Designing a minibinder for a nuclear transport factor 2 family protein

The target is a nuclear transport factor 2 family protein from Actinomycetota.

Target sequence: MAHDRSEMEEAFARYCAAAAHGGATGDWRPWVETFVPEVHYVEHLYGEFHGREEVLAWITDTMAPWPISHMREFPWDWYTIDAEQGWLVGQVENRFVDPGDGEVYEGANWTRLVYAGDGLWASEEDVYNPAHFATVVRDWLQAWRTHHPDQPDGPPAPG

Starting binder sequence: SEPKKQLKKLLELAEALSEKLDSSSSSSNNDDDKKFRRPSKPQLKFLKVMLRTFLDEIDDDDDDDDDKNDDSAEIVIDLAIRVLESIIRRLAQ

Co-folded model of the target and the binder:
Amino acid sequence: MAHDRSEMEEAFARYCAAAAHGGATGDWRPWVETFVPEVHYVEHLYGEFHGREEVLAWITDTMAPWPISHMREFPWDWYTIDAEQGWLVGQVENRFVDPGDGEVYEGANWTRLVYAGDGLWASEEDVYNPAHFATVVRDWLQAWRTHHPDQPDGPPAPG
Amino acid sequence: SEPKKQLKKLLELAEALSEKLDSSSSSSNNDDDKKFRRPSKPQLKFLKVMLRTFLDEIDDDDDDDDDKNDDSAEIVIDLAIRVLESIIRRLAQ
């Protein structure tokens, strides 16, 4: 459905701010609230989730346990908007805390957000290569332990 | 090799735990079963990806760079043990 590009840009800015809050604090509720109550969420490794409650449970349960709890930032490398279809598509990084070497450890996924209007998203689909993501996790942990022999499992989780 | 055997055993355990959680879900719908399933299912999916990825890497590596493979495998083995212990402890509650 045709939408206003500026409206979609504003909704996306709030989505990104809410995701940043989630990564920093472990509180994903503001991020879930950027979706409509009947959101359809498709995650190609973890499955499909319907409605805000399922999405909140999934993101919380996925992001809280070690070692994924050290993945704290989600910057977008690029995105594009098709306002006629109400799509936003882009590449978002899933970035670990600096392990102490100043290098960036991150794995990207492509995401499509489908806009519902009124500042809210109707659906999200996340696509990526899980094997590449596995190498990022291994490499981050190895780097962390090299630089923090007294704290080999990482920093304390947020919250 | 010894790291390959450890990764295979850990993957077998992760797969067995996954089957146990799926079977419990199918035969029971009470709140206690849902509590057990929620935090463990994403961790097991992530862990199986880790284990399968690095088992495939070892199988494909015919090179003589054993030191890098040993260090890499030890990190993944330790990660898997840590995650599995957390899951098993939670299931015992």
């Amino acid at each position: 459905m045709a939408h206003d590009r500026s409206e979609m840009e504003e909704a996306f800015a709030r989505y990104c701010a809410a995701a940043a809050h989630g990564g920093a604090t472990g509180d994903w509720r503001p991020w879930v609230e950027t979706f409509v109550p009947e959101v359809h969420y498709v995650e190609h490794l973890y499955g499909e989730f319907h409605g805000r409650e399922e999405v909140l449970a999934w993101i919380t349960d996925t992001m809280a346990p070690w070692p994924i709890s050290h993945m704290r930032e989600f910057p977008w490398d690029w995105y594009t908007i098709d306002a006629e279809q109400g799509w936003l598509v882009g590449q978002v990084e899933n970035r670990f805390v600096d392990p102490g070497d100043g290098e960036v450890y991150e794995g990207a996924n492509w995401t499509r957000l489908v806009y519902a209007g009124d500042g809210l998203w109707a659906s999200e689909e996340d696509v990526y290569n899980p094997a590449h993501f596995a190498t990022v996790v291994r490499d981050w942990l190895q780097a962390w332990r090299t630089h923090h022999p007294d704290q080999p499992d990482g920093p304390p989780a947020p919250g | 090799s010894e790291p390959k055997k450890q990764l295979k055993k850990l993957l077998e355990l992760a797969e067995a735990l996954s089957e146990k959680l799926d079977s419990s879900s199918s035969s029971s719908n009470n709140d206690d079963d849902k509590k057990f399933r929620r935090p463990s299912k994403p961790q097991l999916k992530f862990l199986k990806v880790m284990l399968r990825t690095f088992l495939d890497e070892i199988d494909d590596d015919d090179d003589d760079d054993d030191d890098k493979n040993d260090d890499s495998a030890e990190i993944v083995i330790d990660l898997a043990i840590r995650v599995l212990e957390s899951i098993i402890r939670r299931l015992a509650q």

Every structure and every change in binding described here is computed, not measured.

Is complex formation with the target predicted to be favoured or disfavoured by the binder substitutions F46->V + M50->S?

Result: Strongly disfavoured, so the starting design remains our baseline. On binder helix 2, F46 rests against target P67, I68 and V137, and M50 against target A134 and V137. The variant cannot be placed reliably on the target. Shrinking two large nonpolar side chains probably leaves this hydrophobic patch poorly covered.

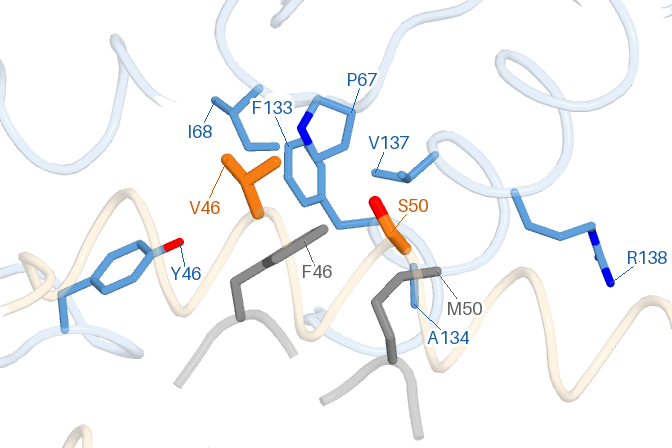
F46->V + M50->S is overlaid on the baseline pose near target I68, A134 and V137, with old side chains gray, new ones orange and target residues blue. Here and below, any dashes link polar atoms that lie close in one sampled model; only those that persist from model to model count as bonds in the text.

Does K45->R + D71->A compromise predicted recognition of the target?

Result: Yes, severely. Binder K45, on helix 2, lies along target Y46 and hydrogen bonds to its backbone, whereas arginine meets target L45 instead. Binder position 71, on helix 3, has no consistent partner before or after. Losing the hold on Y46 is a plausible cause, although the two substitutions cannot be separated.

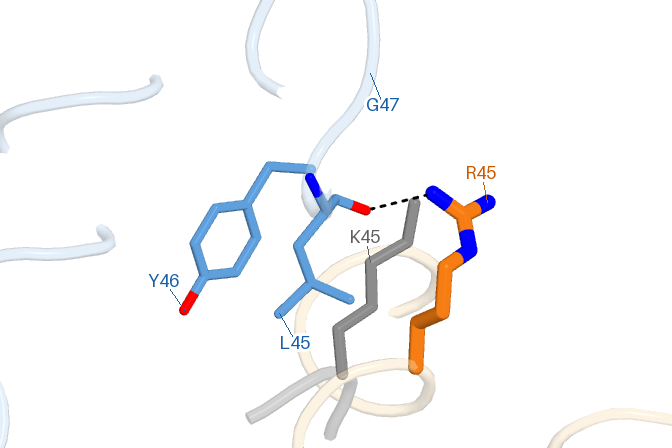
K45->R is shown beside target L45, Y46 and G47.

True or false: the F54->W + L79->F design is expected to outperform the baseline in binding the target.

Result: False, it is expected to fall far short. Binder F54, on helix 2, contacts target A134 and R138, while L79, on helix 3, sits against target W66, P67 and L141. With larger aromatic side chains at both positions, no dependable complex emerges. The added bulk may fit badly at either site.

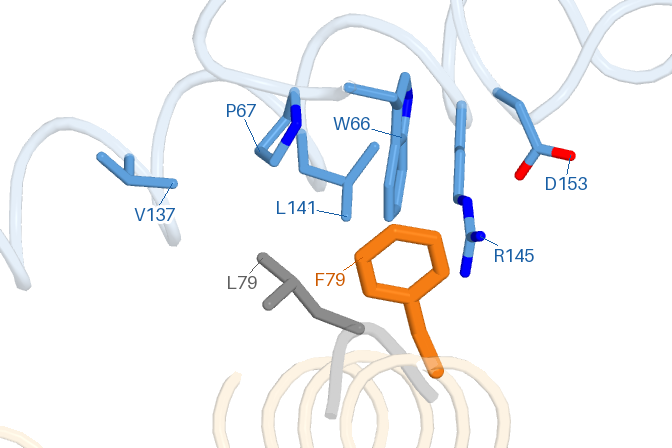
L79->F is overlaid on the baseline pose near target W66, P67 and L141.

What happens to predicted affinity when M50->F + T53->D is introduced into the binder?

Result: It falls sharply. These helix 2 residues together cover target A131, A134 and V137, and the variant has no well-defined bound position. A rigid ring may not fit where flexible methionine does, and aspartate would bring a charge against alanines that cannot compensate for it.

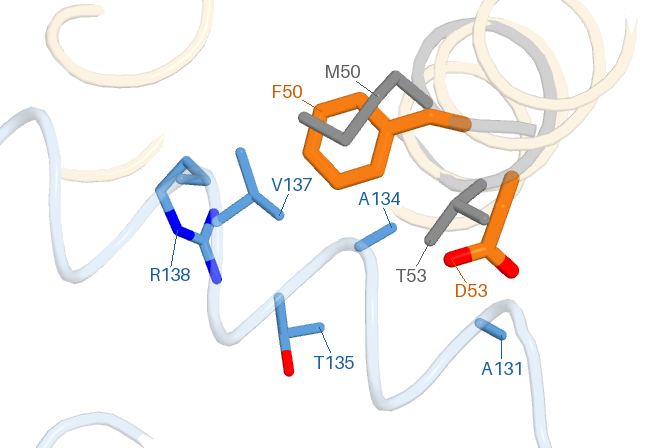
M50->F + T53->D is overlaid on the baseline pose near target A131, A134 and V137.

In the predictions, does the F54->Q + L79->Y design still hold onto the target as well as before?

Result: Yes, and even better, so it becomes the baseline. Where binder F54 leaned on target A134 and R138, glutamine hydrogen bonds to R138. Binder Y79 keeps leucine's contacts with target P67 and L141, but not W66. Elsewhere, binder F46 shifts from target I68 toward A134, binder P39 reaches target D61, and binder S72 trades its hydrogen bond to R138 for simple contact. An amide may suit the arginine's polar end, and tyrosine may suit a partly exposed nonpolar site, but the gain belongs to the pair.

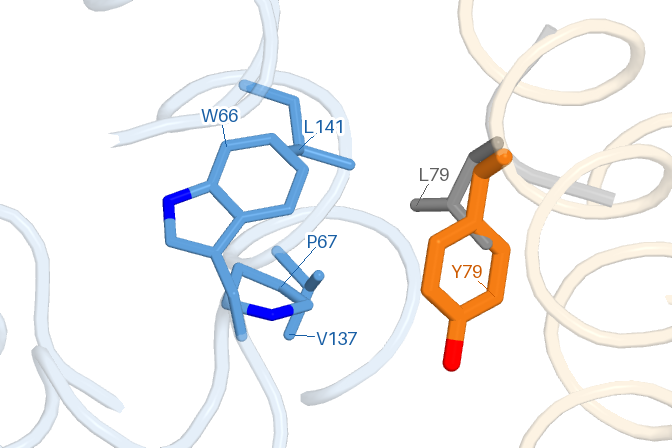
L79->Y is shown with target W66, P67, V137 and L141.

Is modelled complex formation favoured or disfavoured by S72->K + I75->V?

Result: Neither; it is about the same, and the baseline stays. On binder helix 3, valine preserves isoleucine's contacts with target R138, L141, Q142 and R145. Lysine touches target R138 as serine did, but brings two positive charges close together. A salt bridge gained between binder R38 and target D61 might offset that repulsion.

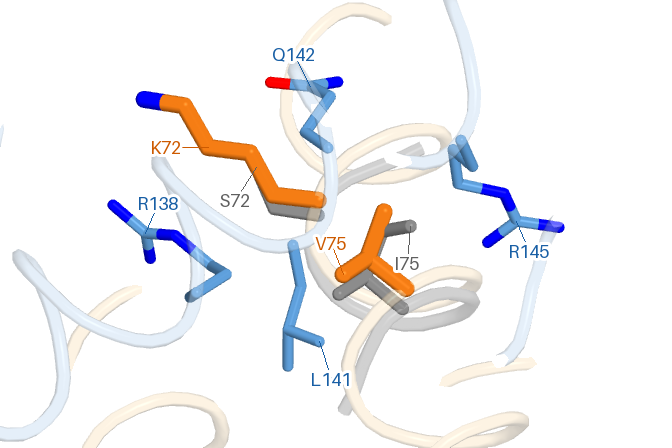
S72->K + I75->V is shown with target R138, L141, Q142 and R145.

Is P39->Y + F46->Y expected to compromise recognition of the target?

Result: Yes, by a wide margin. On binder helix 2, Y39 keeps proline's contact with target D61 and adds P65. Binder F46 lies against target F133, A134 and V137; tyrosine there retains V137, loses A134 and hydrogen bonds to the F133 backbone. Binder R82 also loses its contact with target W66 and its hydrogen bond to the D153 backbone. Placing a hydroxyl in a nonpolar patch may cost more than its hydrogen bond repays, though Y39 could also contribute.

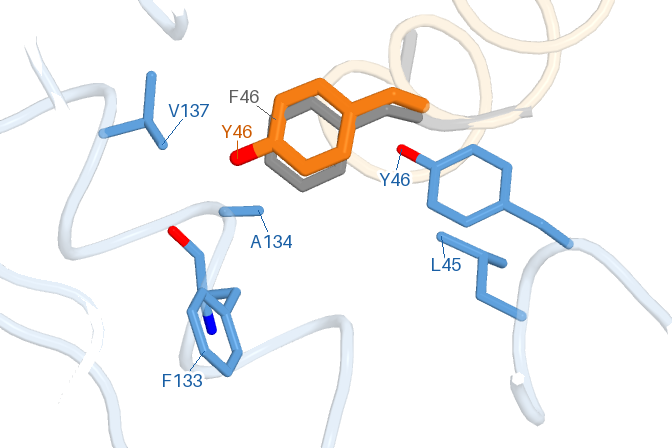
F46->Y is shown with target F133, A134 and V137.

True or false: V76->D + D78->Y would beat the baseline in computed binding.

Result: False, it would do far worse. On binder helix 3, V76 touches target R138 and D78 forms a salt bridge with target R145. Aspartate at 76 might seem a natural partner for R138, yet the variant finds no convincing placement. Burying a charge in valine's place may be costly, and tyrosine at 78 adds bulk while giving up the charge pair.

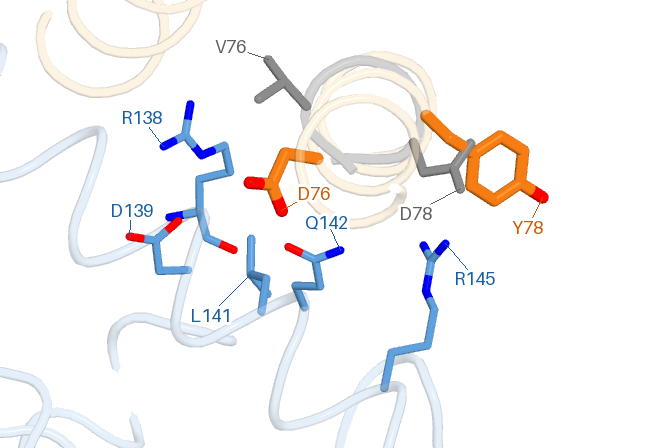
V76->D + D78->Y is overlaid on the baseline pose near target R138, Q142 and R145.

What happens to modelled affinity with P39->K + K45->Y?

Result: It holds roughly steady, and the baseline is kept. Despite their opposite charges, binder K39 only grazes target D61, which proline contacted. Binder Y45 keeps lysine's contact with target Y46 and adds L45. This suggests that lying against the target's ring matters more at position 45 than carrying a positive charge.

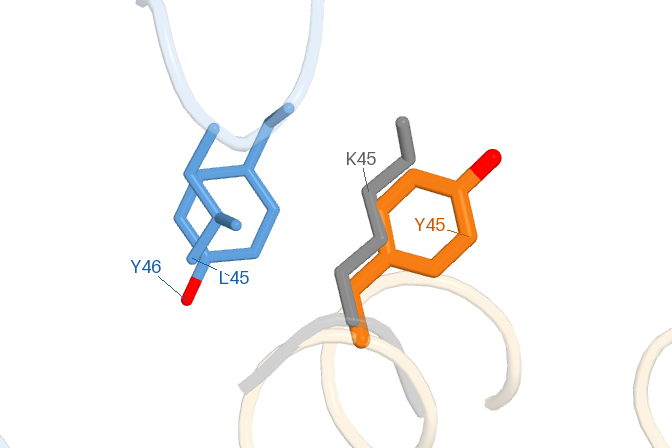
K45->Y is shown beside target L45 and Y46.

Is the P39->N + D71->L design predicted to hold onto the target as well as the baseline does?

Result: Yes, about as well, and it is not carried forward. Binder N39 meets target D61 as proline did, and binder position 71 only brushes target Q142 with either side chain. Binder R38 gains the salt bridge to D61, while binder Q43 leaves target P65. Both substituted positions seem peripheral enough to accept these changes.

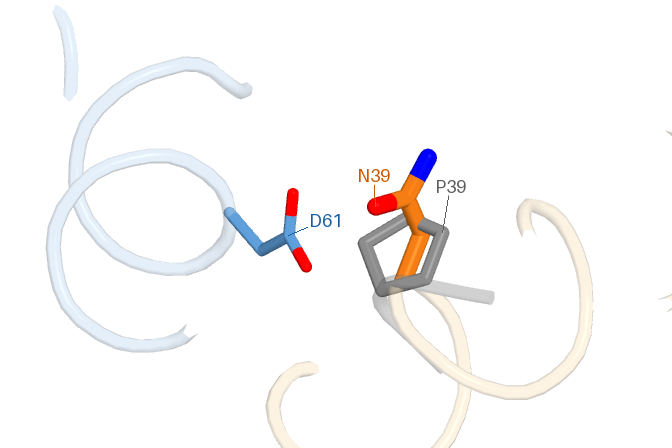
P39->N is shown beside target D61.

Do the predictions favour or disfavour complex formation after Q43->E + M50->A?

Result: They disfavour it heavily. On binder helix 2, Q43 contacts target P65, and M50 spans target A134, V137 and R138. No trustworthy bound arrangement is found for the variant. Alanine is probably too short to replace methionine, and glutamate may be repelled by nearby target D61.

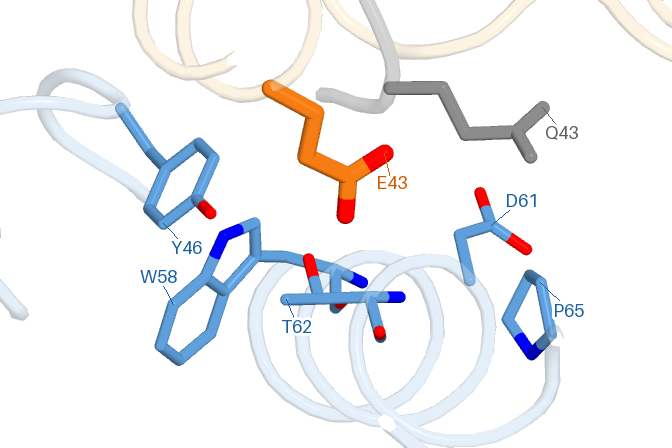
Q43->E is overlaid on the baseline pose near target D61, T62 and P65.

Does F46->L + S72->N compromise computed recognition of the target?

Result: No, it is essentially unaffected, and the baseline stands. Binder L46 contacts target I68 and F133, where phenylalanine met F133, A134 and V137. Binder N72 lies against target R138 just as serine did. Position 46 apparently can do without a ring if its side chain remains large and nonpolar.

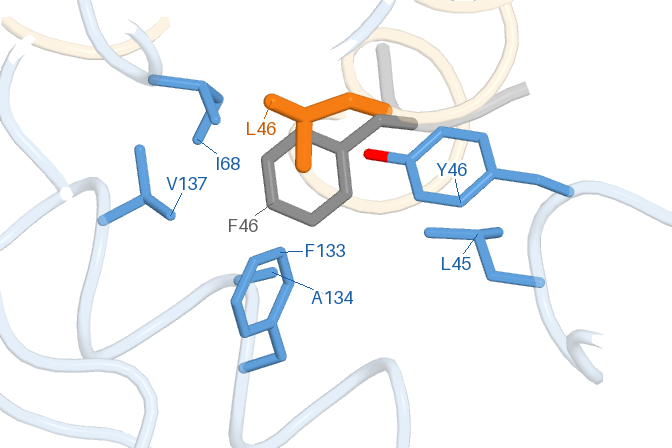
F46->L is shown with target I68, F133, A134 and V137.

True or false: V49->I + D78->A is predicted to bind better than the baseline.

Result: False, the two roughly tie, and the baseline is unchanged. On binder helix 2, I49 touches target L45 and P130 as valine did. Binder A78 gives up the salt bridge to target R145 and scarcely reaches R145 or D153. That bridge therefore looks dispensable, unless isoleucine makes up for it, and its loss alone is unlikely to explain V76->D + D78->Y.

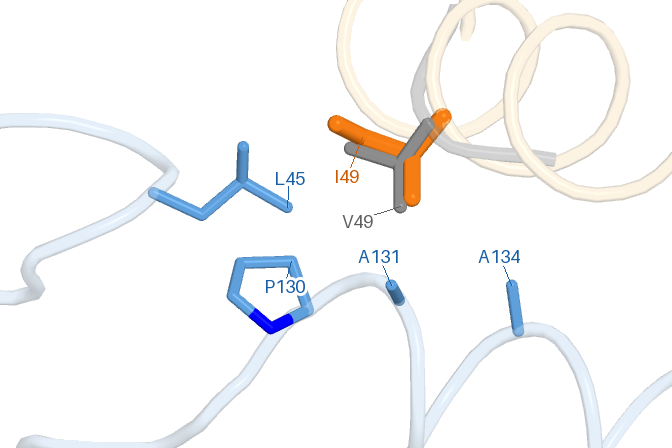
V49->I is shown with target L45, P130, A131 and A134.

What happens to expected affinity when the binder receives M50->E + Y79->F?

Result: It drops steeply, and the binder's position on the target becomes uncertain. Glutamate puts a charge where methionine covered target A134, V137 and R138, probably a poor trade even with an arginine nearby. Phenylalanine removes the hydroxyl from the ring that meets target P67 and L141. Both designs containing F79 fare badly, but each carries another substitution that could be responsible.

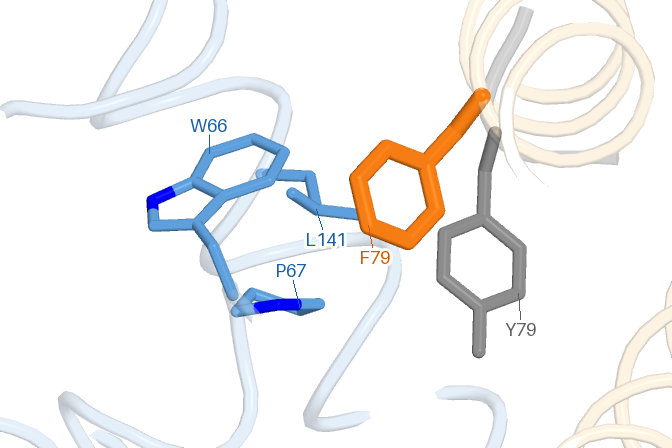
Y79->F is overlaid on the baseline pose near target W66, P67 and L141.

As modelled, does the P39->A + P42->T design still hold onto the target as well as before?

Result: Yes, and better, making it the new baseline. Binder A39 keeps the contact with target D61, and T42 touches both target Y46 and D61, where the baseline's proline met only Y46. Binder R38 gains contact with target A57 and the salt bridge to D61, although that bridge also appears in designs that do not improve. Binder R82 loses target W66 and the hydrogen bond to the D153 backbone. Proline constrains the backbone and lacks an amide hydrogen, so replacing these two may let helix 2 settle more comfortably.

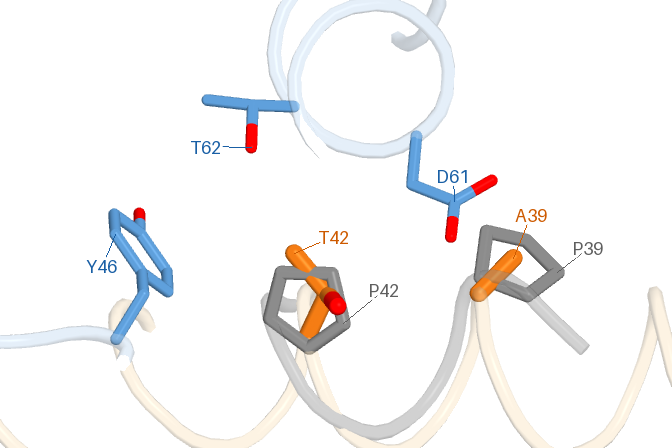
P39->A + P42->T is shown with target Y46, D61 and T62.

Is complex formation predicted to be favoured or disfavoured by F46->N + Q54->Y?

Result: Greatly disfavoured, with no reliable bound structure. Asparagine puts a small polar group where binder F46 covered target F133, A134 and V137. Tyrosine replaces the binder glutamine that hydrogen bonded to target R138. Lost hydrophobic contact, a lost hydrogen bond or both could account for the decline.

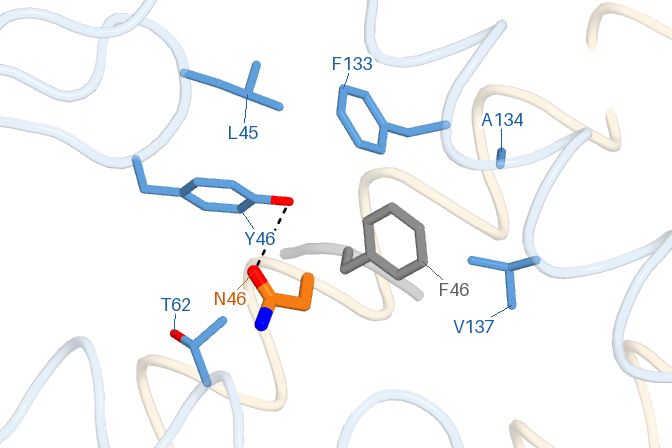
F46->N is overlaid on the baseline pose near target F133, A134 and V137.

The best design overall carries P39->A + P42->T + F54->Q + L79->Y. It is predicted to bind far better than the starting design, and its interface is modelled with confidence.

Final binder sequence: SEPKKQLKKLLELAEALSEKLDSSSSSSNNDDDKKFRRASKTQLKFLKVMLRTQLDEIDDDDDDDDDKNDDSAEIVIDYAIRVLESIIRRLAQ

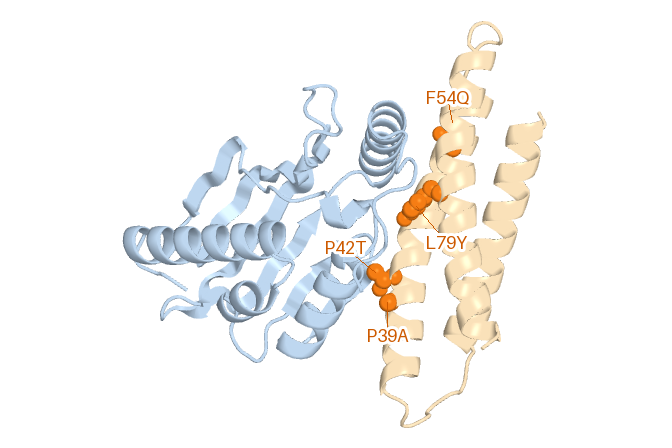
The whole final complex is shown with the target pale blue, the binder pale orange and the side chains that differ from the start as orange spheres.

So what does this target want from a binder? The predictions favour a nonpolar centre on binder helix 2: phenylalanine or leucine at 46 and methionine at 50 around target F133, A134 and V137, with valine or isoleucine at 49 against target L45 and P130. Alongside these, they favour binder A39 together with T42 near target D61, and lysine or tyrosine at 45 against target Y46.

They also favour binder Q54 together with Y79, the first bonding to target R138 and the second covering target P67 and L141, supported by nonpolar side chains at binder 75 and 76. Binder R38, E57 and R82 pair with target D61, R138 and D153 respectively, though their importance is untested. Binder positions 39, 71 and 72 appear comparatively tolerant, and 78 accepts alanine.

Because every substitution comes paired with another, what to avoid is an inference. The predictions argue against small or polar side chains at binder 46, replacing M50, arginine at 45, acids at 43, 53 or 76, and tryptophan or tyrosine at 54.